The target is a PfkB family carbohydrate kinase from Bacillota.

Target sequence: MYYTITLNPAVDMLTKASNFSLGKLNRTQEAKYVVGGKGINISILLNNIGEKTKALGFVAGFTGYFIKSELDKLDIEHDFVETLGTTRINMKLTTDTETEINGQSSDVNSENISEFFEKLDVLTTEDVVFLSGNVIAGMEL

Starting binder: GGEDEEDEEEDKLMEEIMDYIYKNIVDKNDEDFTIVENPYDVLKEKIKEVADKNGLELSDEEIKEIIKIALGDDGDDSKVVKFKRKKKN

A model of the two together, with the target as the first chain:
């Protein structure tokens, strides 16, 4: 079975503005909100090609609920640890170029980590585990 | 995030998770143990397997694009340190 671990998920807010002016009031077109995080996107990709997955990681607050609700709509199993705070929002603003503004990550405490390790106890050597997509190969997700 | 402290905390948690998996799941006396070294290579092989089963012939570049779009990456593949896994007998 495929397991995906997303340590620092997000909700991506995708929006557009014409004639963007720094330091002034700008108005955007209607935003689109999508789940973010490399592990979660791996789960979505694998689900789209017919593979069963379970998404693990940490979520918090109303954006965490949004992530879980979106995975439920896709029939993707998940077992996230609830942490304090609110899962970050990352804005991707499209003008004549693209600008990204990433929110601050939620805190993960020792009790959250202990609870997360309990969820790993179901893993066997027959399972495939994706840990944060490309973190092993490089920098932050 | 772009904060050095956030990167450092995430890396440390990553190490703890890897140690936990190794000690509690992998450190059994099991001769068919396999380490997944790169998520990209596993995804590429799986996409290729499914495509072949459905009579689709996908190039390596097409598979790379599918993964890039799905992961929401900026499309920069210069950071990928991937090797094709050597065939085992």
């Amino acid at each position: 079975m495929y397991y995906t671990i997303t340590l620092n998920p997000a909700v991506d807010m995708l929006t557009k503005a014409s004639n963007f002016s720094l330091g002034k009031l700008n108005r955007t077109q209607e935003a689109k909100y999508v789940v973010g995080g490399k592990g979660i996107n791996i789960s979505i990709l694998l689900n789209n090609i017919g593979e069963k997955t379970k998404a693990l990681g940490f979520v918090a607050g109303f954006t965490g609920y949004f992530i879980k609700s979106e995975l439920d709509k896709l029939d993707i199993e998940h077992d996230f640890v609830e942490t304090l705070g609110t899962t970050r929002i990352n804005m991707k603003l499209t003008t004549d170029t693209e600008t990204e503004i990433n929110g601050q990550s939620s805190d993960v405490n020792s009790e959250n980590i202990s609870e997360f390790f309990e969820k790993l106890d179901v893993l066997t050597t027959e399972d495939v585990v994706f840990l944060s997509g490309n973190v092993i190969a490089g920098m932050e997700l | 995030g772009g904060e050095d402290e956030e990167d450092e905390e995430e890396d440390k948690l990553m190490e703890e998770i890897m140690d936990y998996i190794y000690k509690n799941i992998v450190d059994k006396n099991d001769e068919d143990f396999t380490i997944v070294e790169n998520p990209y290579d596993v995804l590429k092989e799986k996409i290729k397997e499914v495509a072949d089963k459905n009579g689709l012939e996908l190039s390596d570049e097409e598979i790379k694009e599918i993964i890039k779009i799905a992961l929401g990456d900026d499309g920069d593949d210069s950071k990928v340190v991937k090797f094709k896994r050597k065939k085992k007998n």

All structures and binding effects described here are computed predictions, not experimental measurements.

The first variant puts phenylalanine in place of Tyr20, alanine in place of Pro39 and arginine in place of Leu43. In the starting binder, the initial reference, Tyr20 hydrogen-bonds to target Asp121, while the other two lie against target Phe130. Predicted affinity is far lower. No reliable binding geometry emerges; a charge buried at position 43 is a plausible cause, though the mutations cannot be separated.

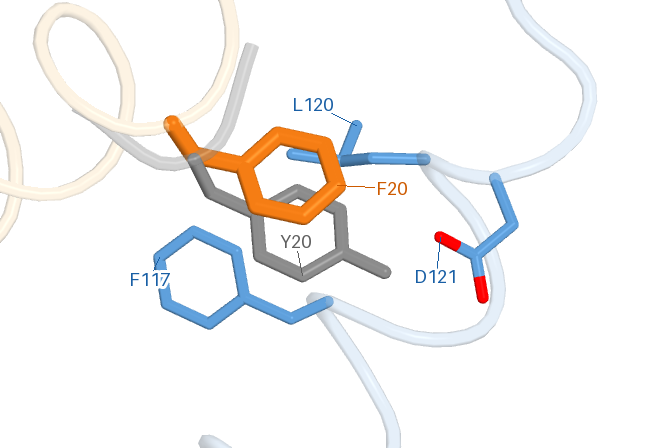
Phenylalanine (new, orange) in place of Tyr20 (old, gray), with target Phe117, Leu120 and Asp121 (blue). Only one of the repeated predictions is pictured each time, with dashes for its possible hydrogen bonds; a bond that most other predictions lack is treated as absent in the text.

Aspartate in place of Glu37 shortens a binder loop residue with no lasting target contact. Predicted binding is essentially unchanged. The pose shifts, but aspartate keeps the charge and likewise finds no partner.

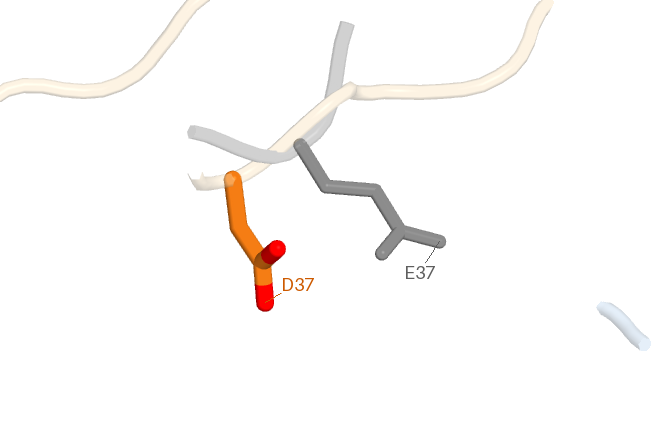
Aspartate in place of Glu37, with no target residue nearby.

Next come phenylalanine in place of Leu13, valine in place of Ile25 and leucine in place of Pro39. On the target, the old residues touch the Leu7/Phe58/Ile113 patch, Leu123 and Phe130, respectively. The variant ranks about the same. In a shifted pose, the new ring reaches target Phe117, Met139 and Leu141, apparently trading one hydrophobic fit for another.

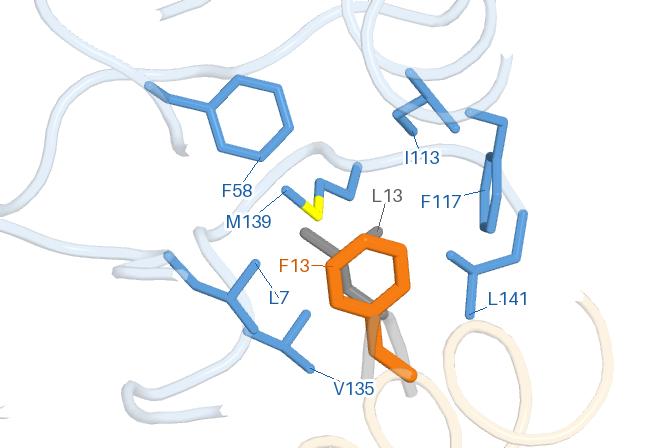
Phenylalanine in place of Leu13, with target Leu7, Phe58, Ile113, Phe117, Met139 and Leu141.

Lysine in place of Glu6 reverses a charge in the binder's first helix, beside target Ser105. Computed binding holds steady. The lysine forms a salt bridge with target Asp107, which may only repay the cost of shedding water.

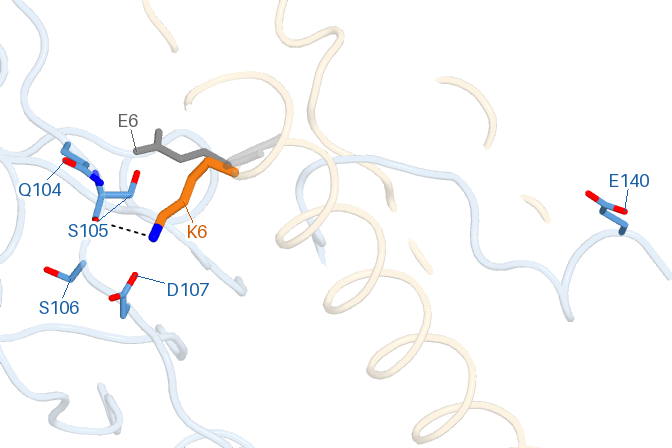
Lysine in place of Glu6, near target Ser105 and Asp107.

Valine in place of Lys82 alters a position in the binder's second strand that has no stable target partner. Predicted affinity is higher, and this variant becomes the reference. The valine rests on target Phe130, and the pose adjusts so that binder Ile21 meets target Ile5, Leu123 and Val129. Being nonpolar and branched near the backbone, valine probably suits both the aromatic neighbor and the strand conformation.

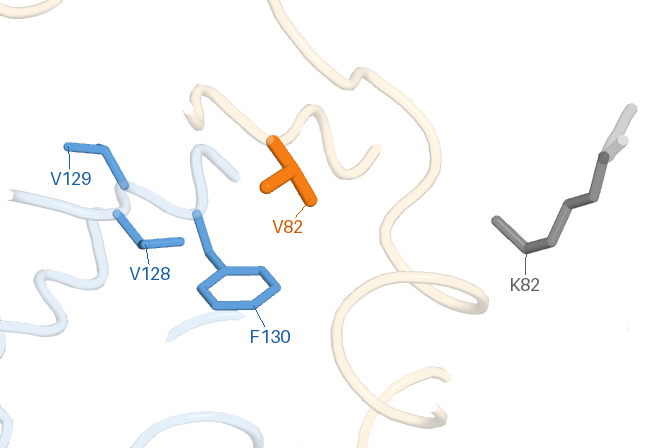
Valine in place of Lys82, with target Val128, Val129 and Phe130 and the old binder overlaid on the new pose.

The following variant has aspartate in place of Glu9, methionine in place of Leu43 and leucine in place of Phe83. Glu9 has no regular partner, Leu43 touches target Ile42 and Phe130, and Phe83 covers target Leu131. Computed binding goes down sharply. Leu83 keeps the backbone hydrogen bond to target Val129 but loses the ring's packing, a possible cause alongside the more flexible methionine.

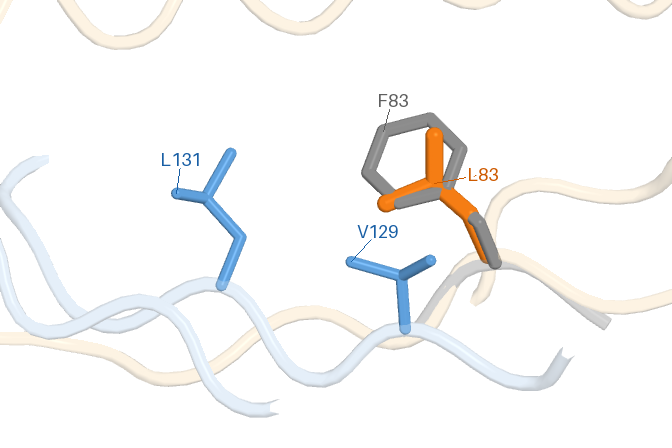
Leucine in place of Phe83, with target Val129 and Leu131.

The binder's second helix receives isoleucine in place of Leu43, alanine in place of Lys46 and isoleucine in place of Val50. The originals contact target Ile42 and Phe130, Tyr2 and Glu51, and Ile49, respectively. This combination ranks worse. Alanine gives up the salt bridge to target Glu51 and only grazes Tyr2, which may explain part of the loss.

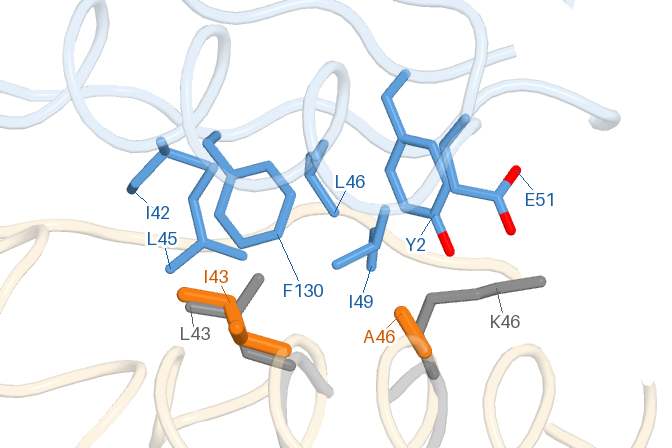
Isoleucine in place of Leu43 and alanine in place of Lys46, with target Tyr2, Ile42, Glu51 and Phe130.

Alanine in place of Val50, serine in place of Ile66 and glutamate in place of Arg85 change side chains that meet target Ile49, Leu45 and Thr125, respectively. Predicted binding is greatly reduced. The pose moves, Ala50 lies against target Glu51 instead, and Glu85 disengages. Less hydrophobic cover over the target's helix is a likely contributor.

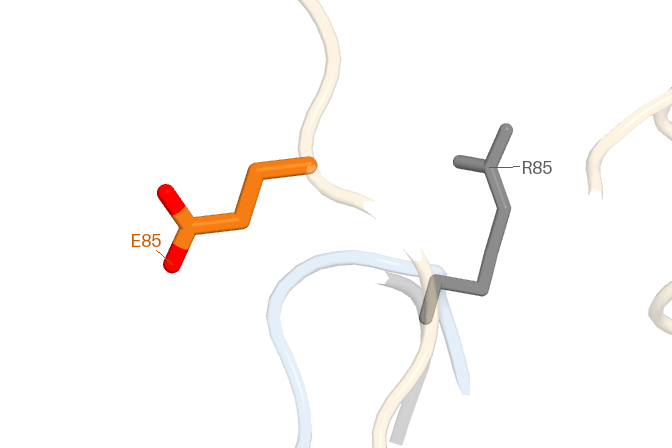
Glutamate in place of Arg85, with the old binder overlaid on the new pose and no target residue nearby.

Leucine in place of Glu15 makes an unengaged position on the binder's first helix nonpolar. Predicted affinity stays about level, and the mutation is not kept. The leucine reaches target Ile136 and Met139, but that contact alone seems to add little.

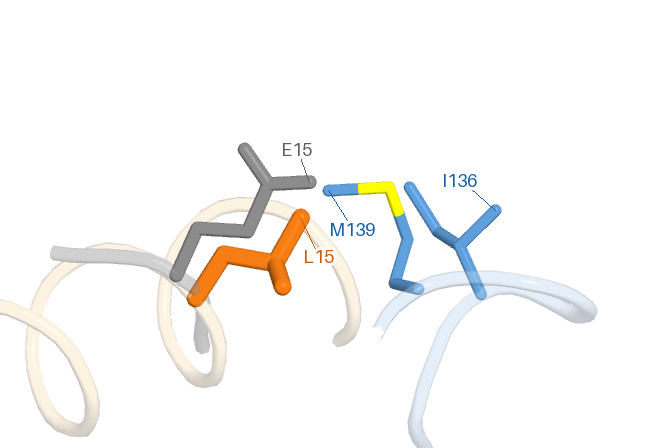
Leucine in place of Glu15, with target Ile136 and Met139.

Another variant combines valine in place of Glu10, proline in place of Val26 and isoleucine in place of Ala70. Glu10 brushes target Asn134 and Ile136, Val26 has no settled contact, and Ala70, in the third helix, sits against target Asn41, Ile42 and Leu45. It ranks far worse. Val10 and Pro26 only skim the target, while Ile70 keeps alanine's neighbors and may crowd them.

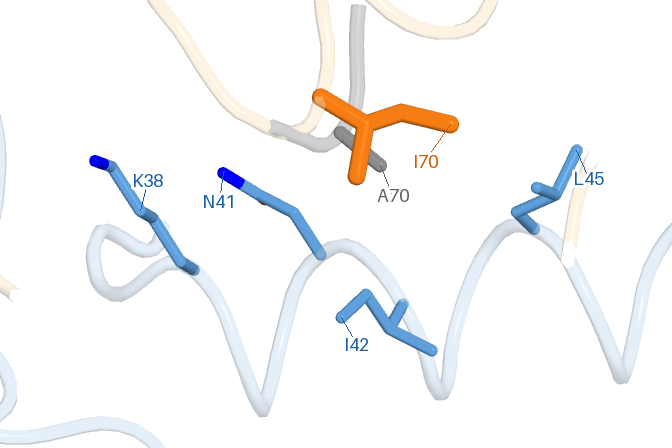
Isoleucine in place of Ala70, with target Lys38, Asn41, Ile42 and Leu45.

Isoleucine in place of Ala70 then appears alone, facing the same target helix. Predicted affinity is much lower, so this mutation suffices for a large loss. Local packing persists, with an added backbone hydrogen bond to target Asn41, but binder Ile21 leaves target Ile5 and Val129. The bulkier side chain probably disturbs how closely the proteins can settle together.

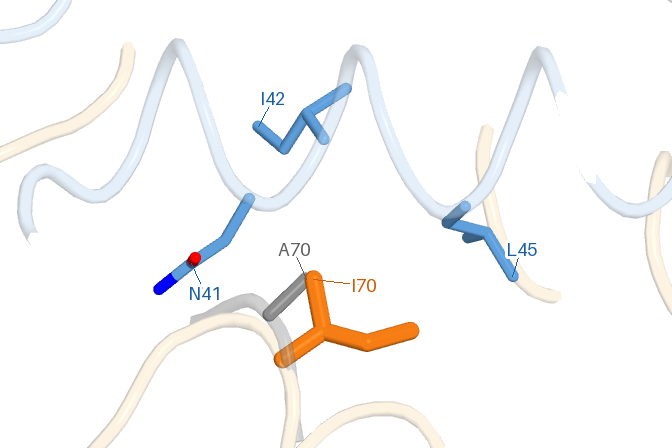
Isoleucine in place of Ala70 alone, with target Asn41, Ile42 and Leu45.

Valine in place of Ile17 trims a first-helix residue lodged among target Leu7, Phe116, Phe117 and Leu131. Computed binding hardly moves. Valine retains all these neighbors except Phe117, suggesting that the site tolerates a slightly smaller aliphatic group.

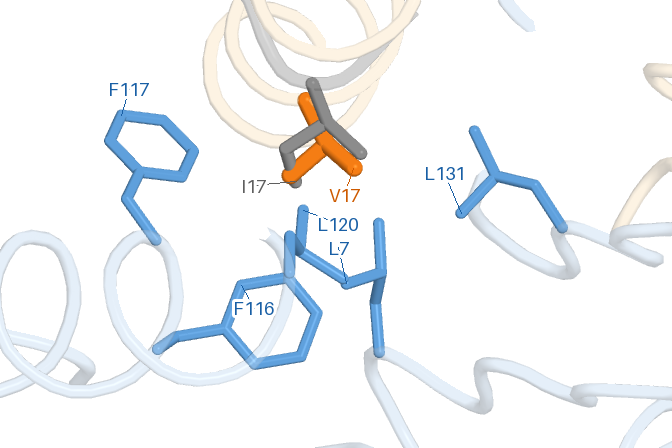
Valine in place of Ile17, with target Leu7, Phe116, Phe117 and Leu131.

Aspartate in place of Glu6 shortens a side chain that, in the current reference, has no persistent target contact. The ranking is about the same. Aspartate also stays free, consistent with a peripheral position.

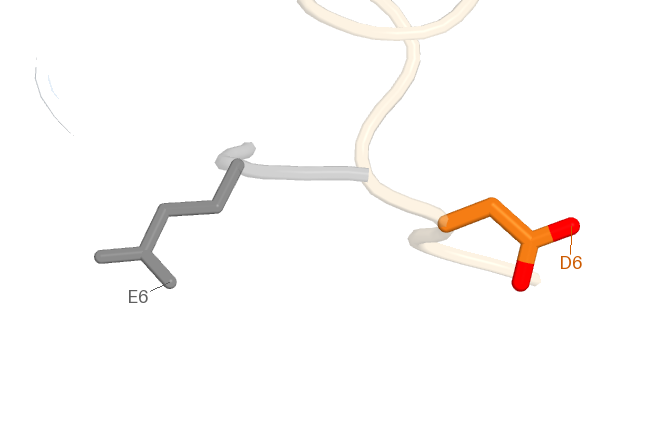
Aspartate in place of Glu6, with the old binder overlaid on the new pose and no target residue nearby.

The binder's first helix next takes serine in place of Asp11, leucine in place of Glu15 and arginine in place of Asn24. Neither acid engages the target steadily; Asn24 touches target Leu123 and hydrogen-bonds to the Leu120 backbone. Predicted binding is improved, and all three mutations join Val82 in the reference. Ser11 bonds to the backbone of target Asn134 and Ile136, Leu15 meets target Met139 and Leu141, and Arg24 bonds to the backbone of target Leu120, Asp121 and Leu123. Arginine plausibly caps exposed carbonyls where that target helix ends. Since Leu15 alone is neutral, the gain probably needs serine, arginine or both.

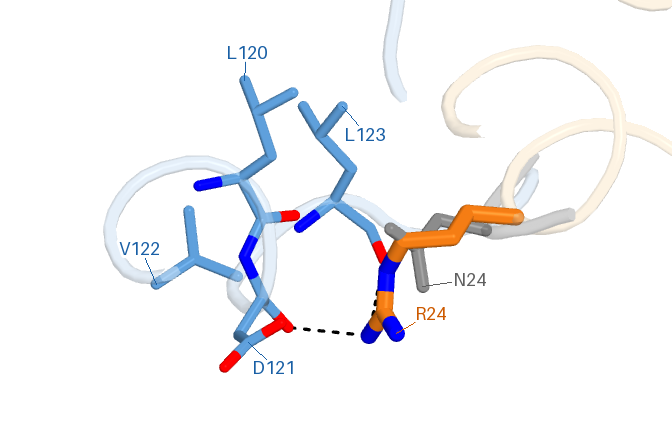
Arginine in place of Asn24, with target Leu120, Asp121, Val122 and Leu123.

Tyrosine in place of Asp74 removes a binder loop charge lying near the similarly charged target Asp12. Predicted affinity is little changed. The ring leans on target Lys92; the earlier repulsion may be too well screened by water to matter.

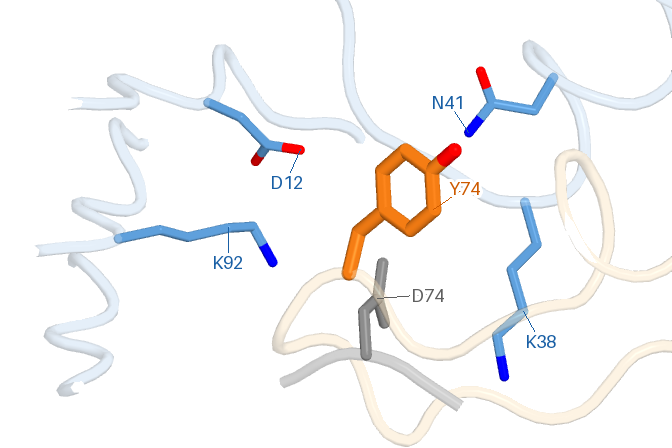
Tyrosine in place of Asp74, near target Asp12 and Lys92.

Valine in place of Ser11, methionine in place of Tyr20 and methionine in place of Leu43 come together. Ser11 bonds to the target's loop backbone, Tyr20 bonds to target Asp121, and Leu43 contacts target Ile42 and Phe130. Computed binding goes down. All three replacements still make nonpolar contacts, but the hydrogen bonds at positions 11 and 20 disappear, a likely cost.

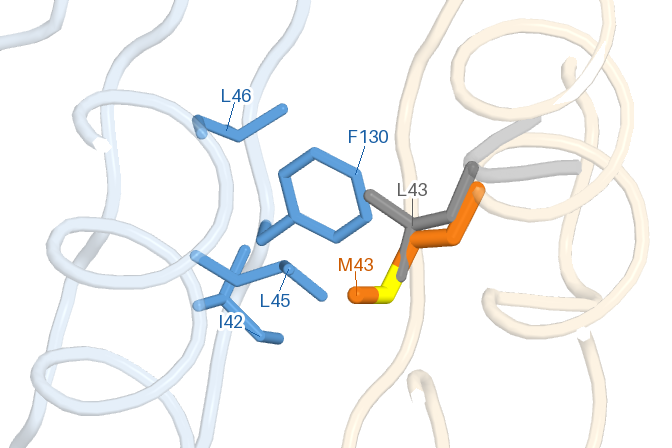
Methionine in place of Leu43, with target Ile42, Leu45, Leu46 and Phe130.

Glutamate in place of Leu43 changes only the side chain facing target Ile42 and Phe130. Predicted binding is strongly reduced. Glutamate occupies the same site and also touches target Leu45, presumably leaving its charge stripped of water with no compensating partner.

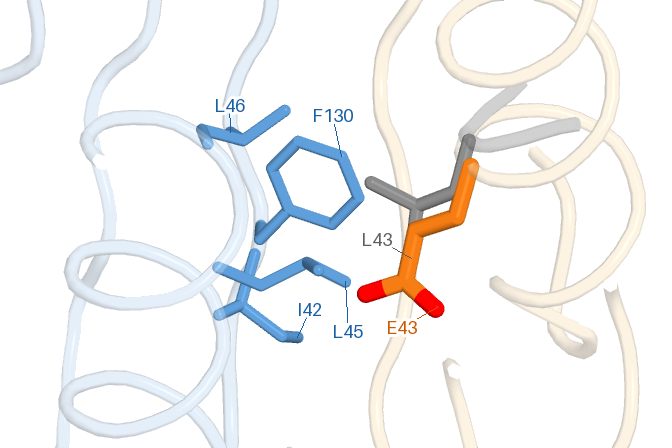
Glutamate in place of Leu43, with target Ile42, Leu45, Leu46 and Phe130.

A further variant carries phenylalanine in place of Ile17, leucine in place of Val50 and tyrosine in place of Gly75. Ile17 occupies the patch around target Phe116, Val50 touches target Ile49, and the Gly75 backbone bonds to target Glu100 and Asn102. It ranks worse. The binder adopts a different pose, with Phe17 toward target Phe58 and Ile113 and the glycine's bonds gone. Either ring may be too large for the previous arrangement.

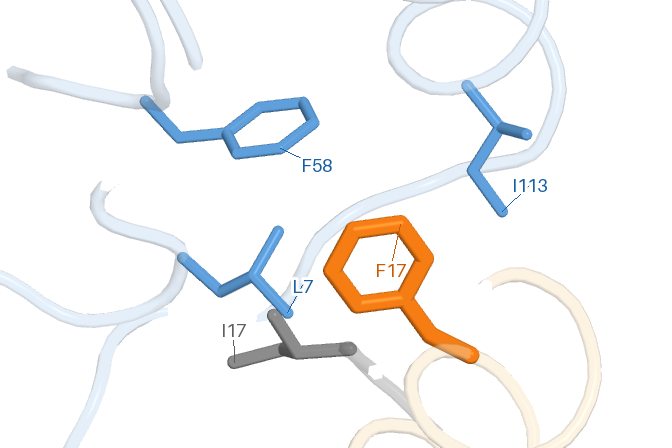
Phenylalanine in place of Ile17, with target Leu7, Phe58 and Ile113 and the old binder overlaid on the new pose.

Glutamine in place of Glu8, leucine in place of Ile67 and tyrosine in place of Val80 alter residues that respectively touch target Ile136, graze Leu45 and rest on Lys38. Predicted affinity is far lower. Gln8 and Leu67 keep the old contacts, whereas Tyr80 also reaches target Ile42 and Ser132. Crowding beside the paired strands is possible, but the contacts do not settle the cause.

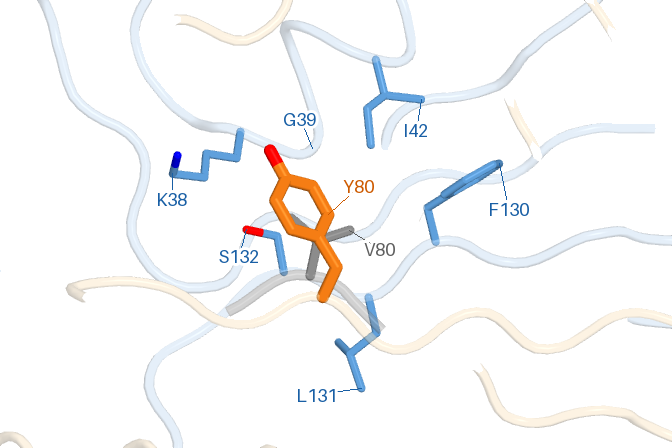
Tyrosine in place of Val80, near target Lys38, Ile42 and Ser132.

The best design overall has serine in place of Asp11, leucine in place of Glu15, arginine in place of Asn24 and valine in place of Lys82. It ranks far better than the start, with a confidently predicted interface.

Final binder: GGEDEEDEEESKLMLEIMDYIYKRIVDKNDEDFTIVENPYDVLKEKIKEVADKNGLELSDEEIKEIIKIALGDDGDDSKVVVFKRKKKN

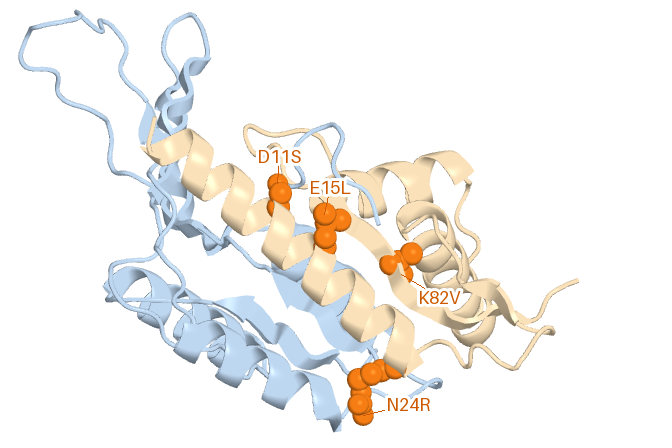
The final complex, with the target pale blue, the binder pale orange and the mutated side chains as orange spheres.

The predictions favor a binder that covers this target's hydrophobic surface and hydrogen-bonds to its exposed backbone. On the binder's first helix, nonpolar residues at 13, 14, 17, 18 and 21 face the region around target Leu7, Phe117 and Leu131, with isoleucine or valine fitting position 17. Ser11, Leu15 and Arg24 are favored as a group, alongside the hydrogen-bonding Tyr20. The binder's second strand pairs with target Val129, Leu131 and Gly133 and does better with valine than lysine at 82, flanked by compact Val80 and aromatic Phe83. In the other binder helices, the preferred pattern is leucine at 43, lysine at 46 opposite target Glu51, hydrophobic residues at 50 and 66, and a small alanine at 70.

The clearest things to avoid are a buried charge at binder position 43 and bulk at 70. Combined mutations also argue, less certainly, against aromatic rings at 17, 75 and 80 and against removing established hydrogen bonds or salt bridges. Changes at peripheral positions 6, 37 and 74 make little predicted difference, even when they add a contact.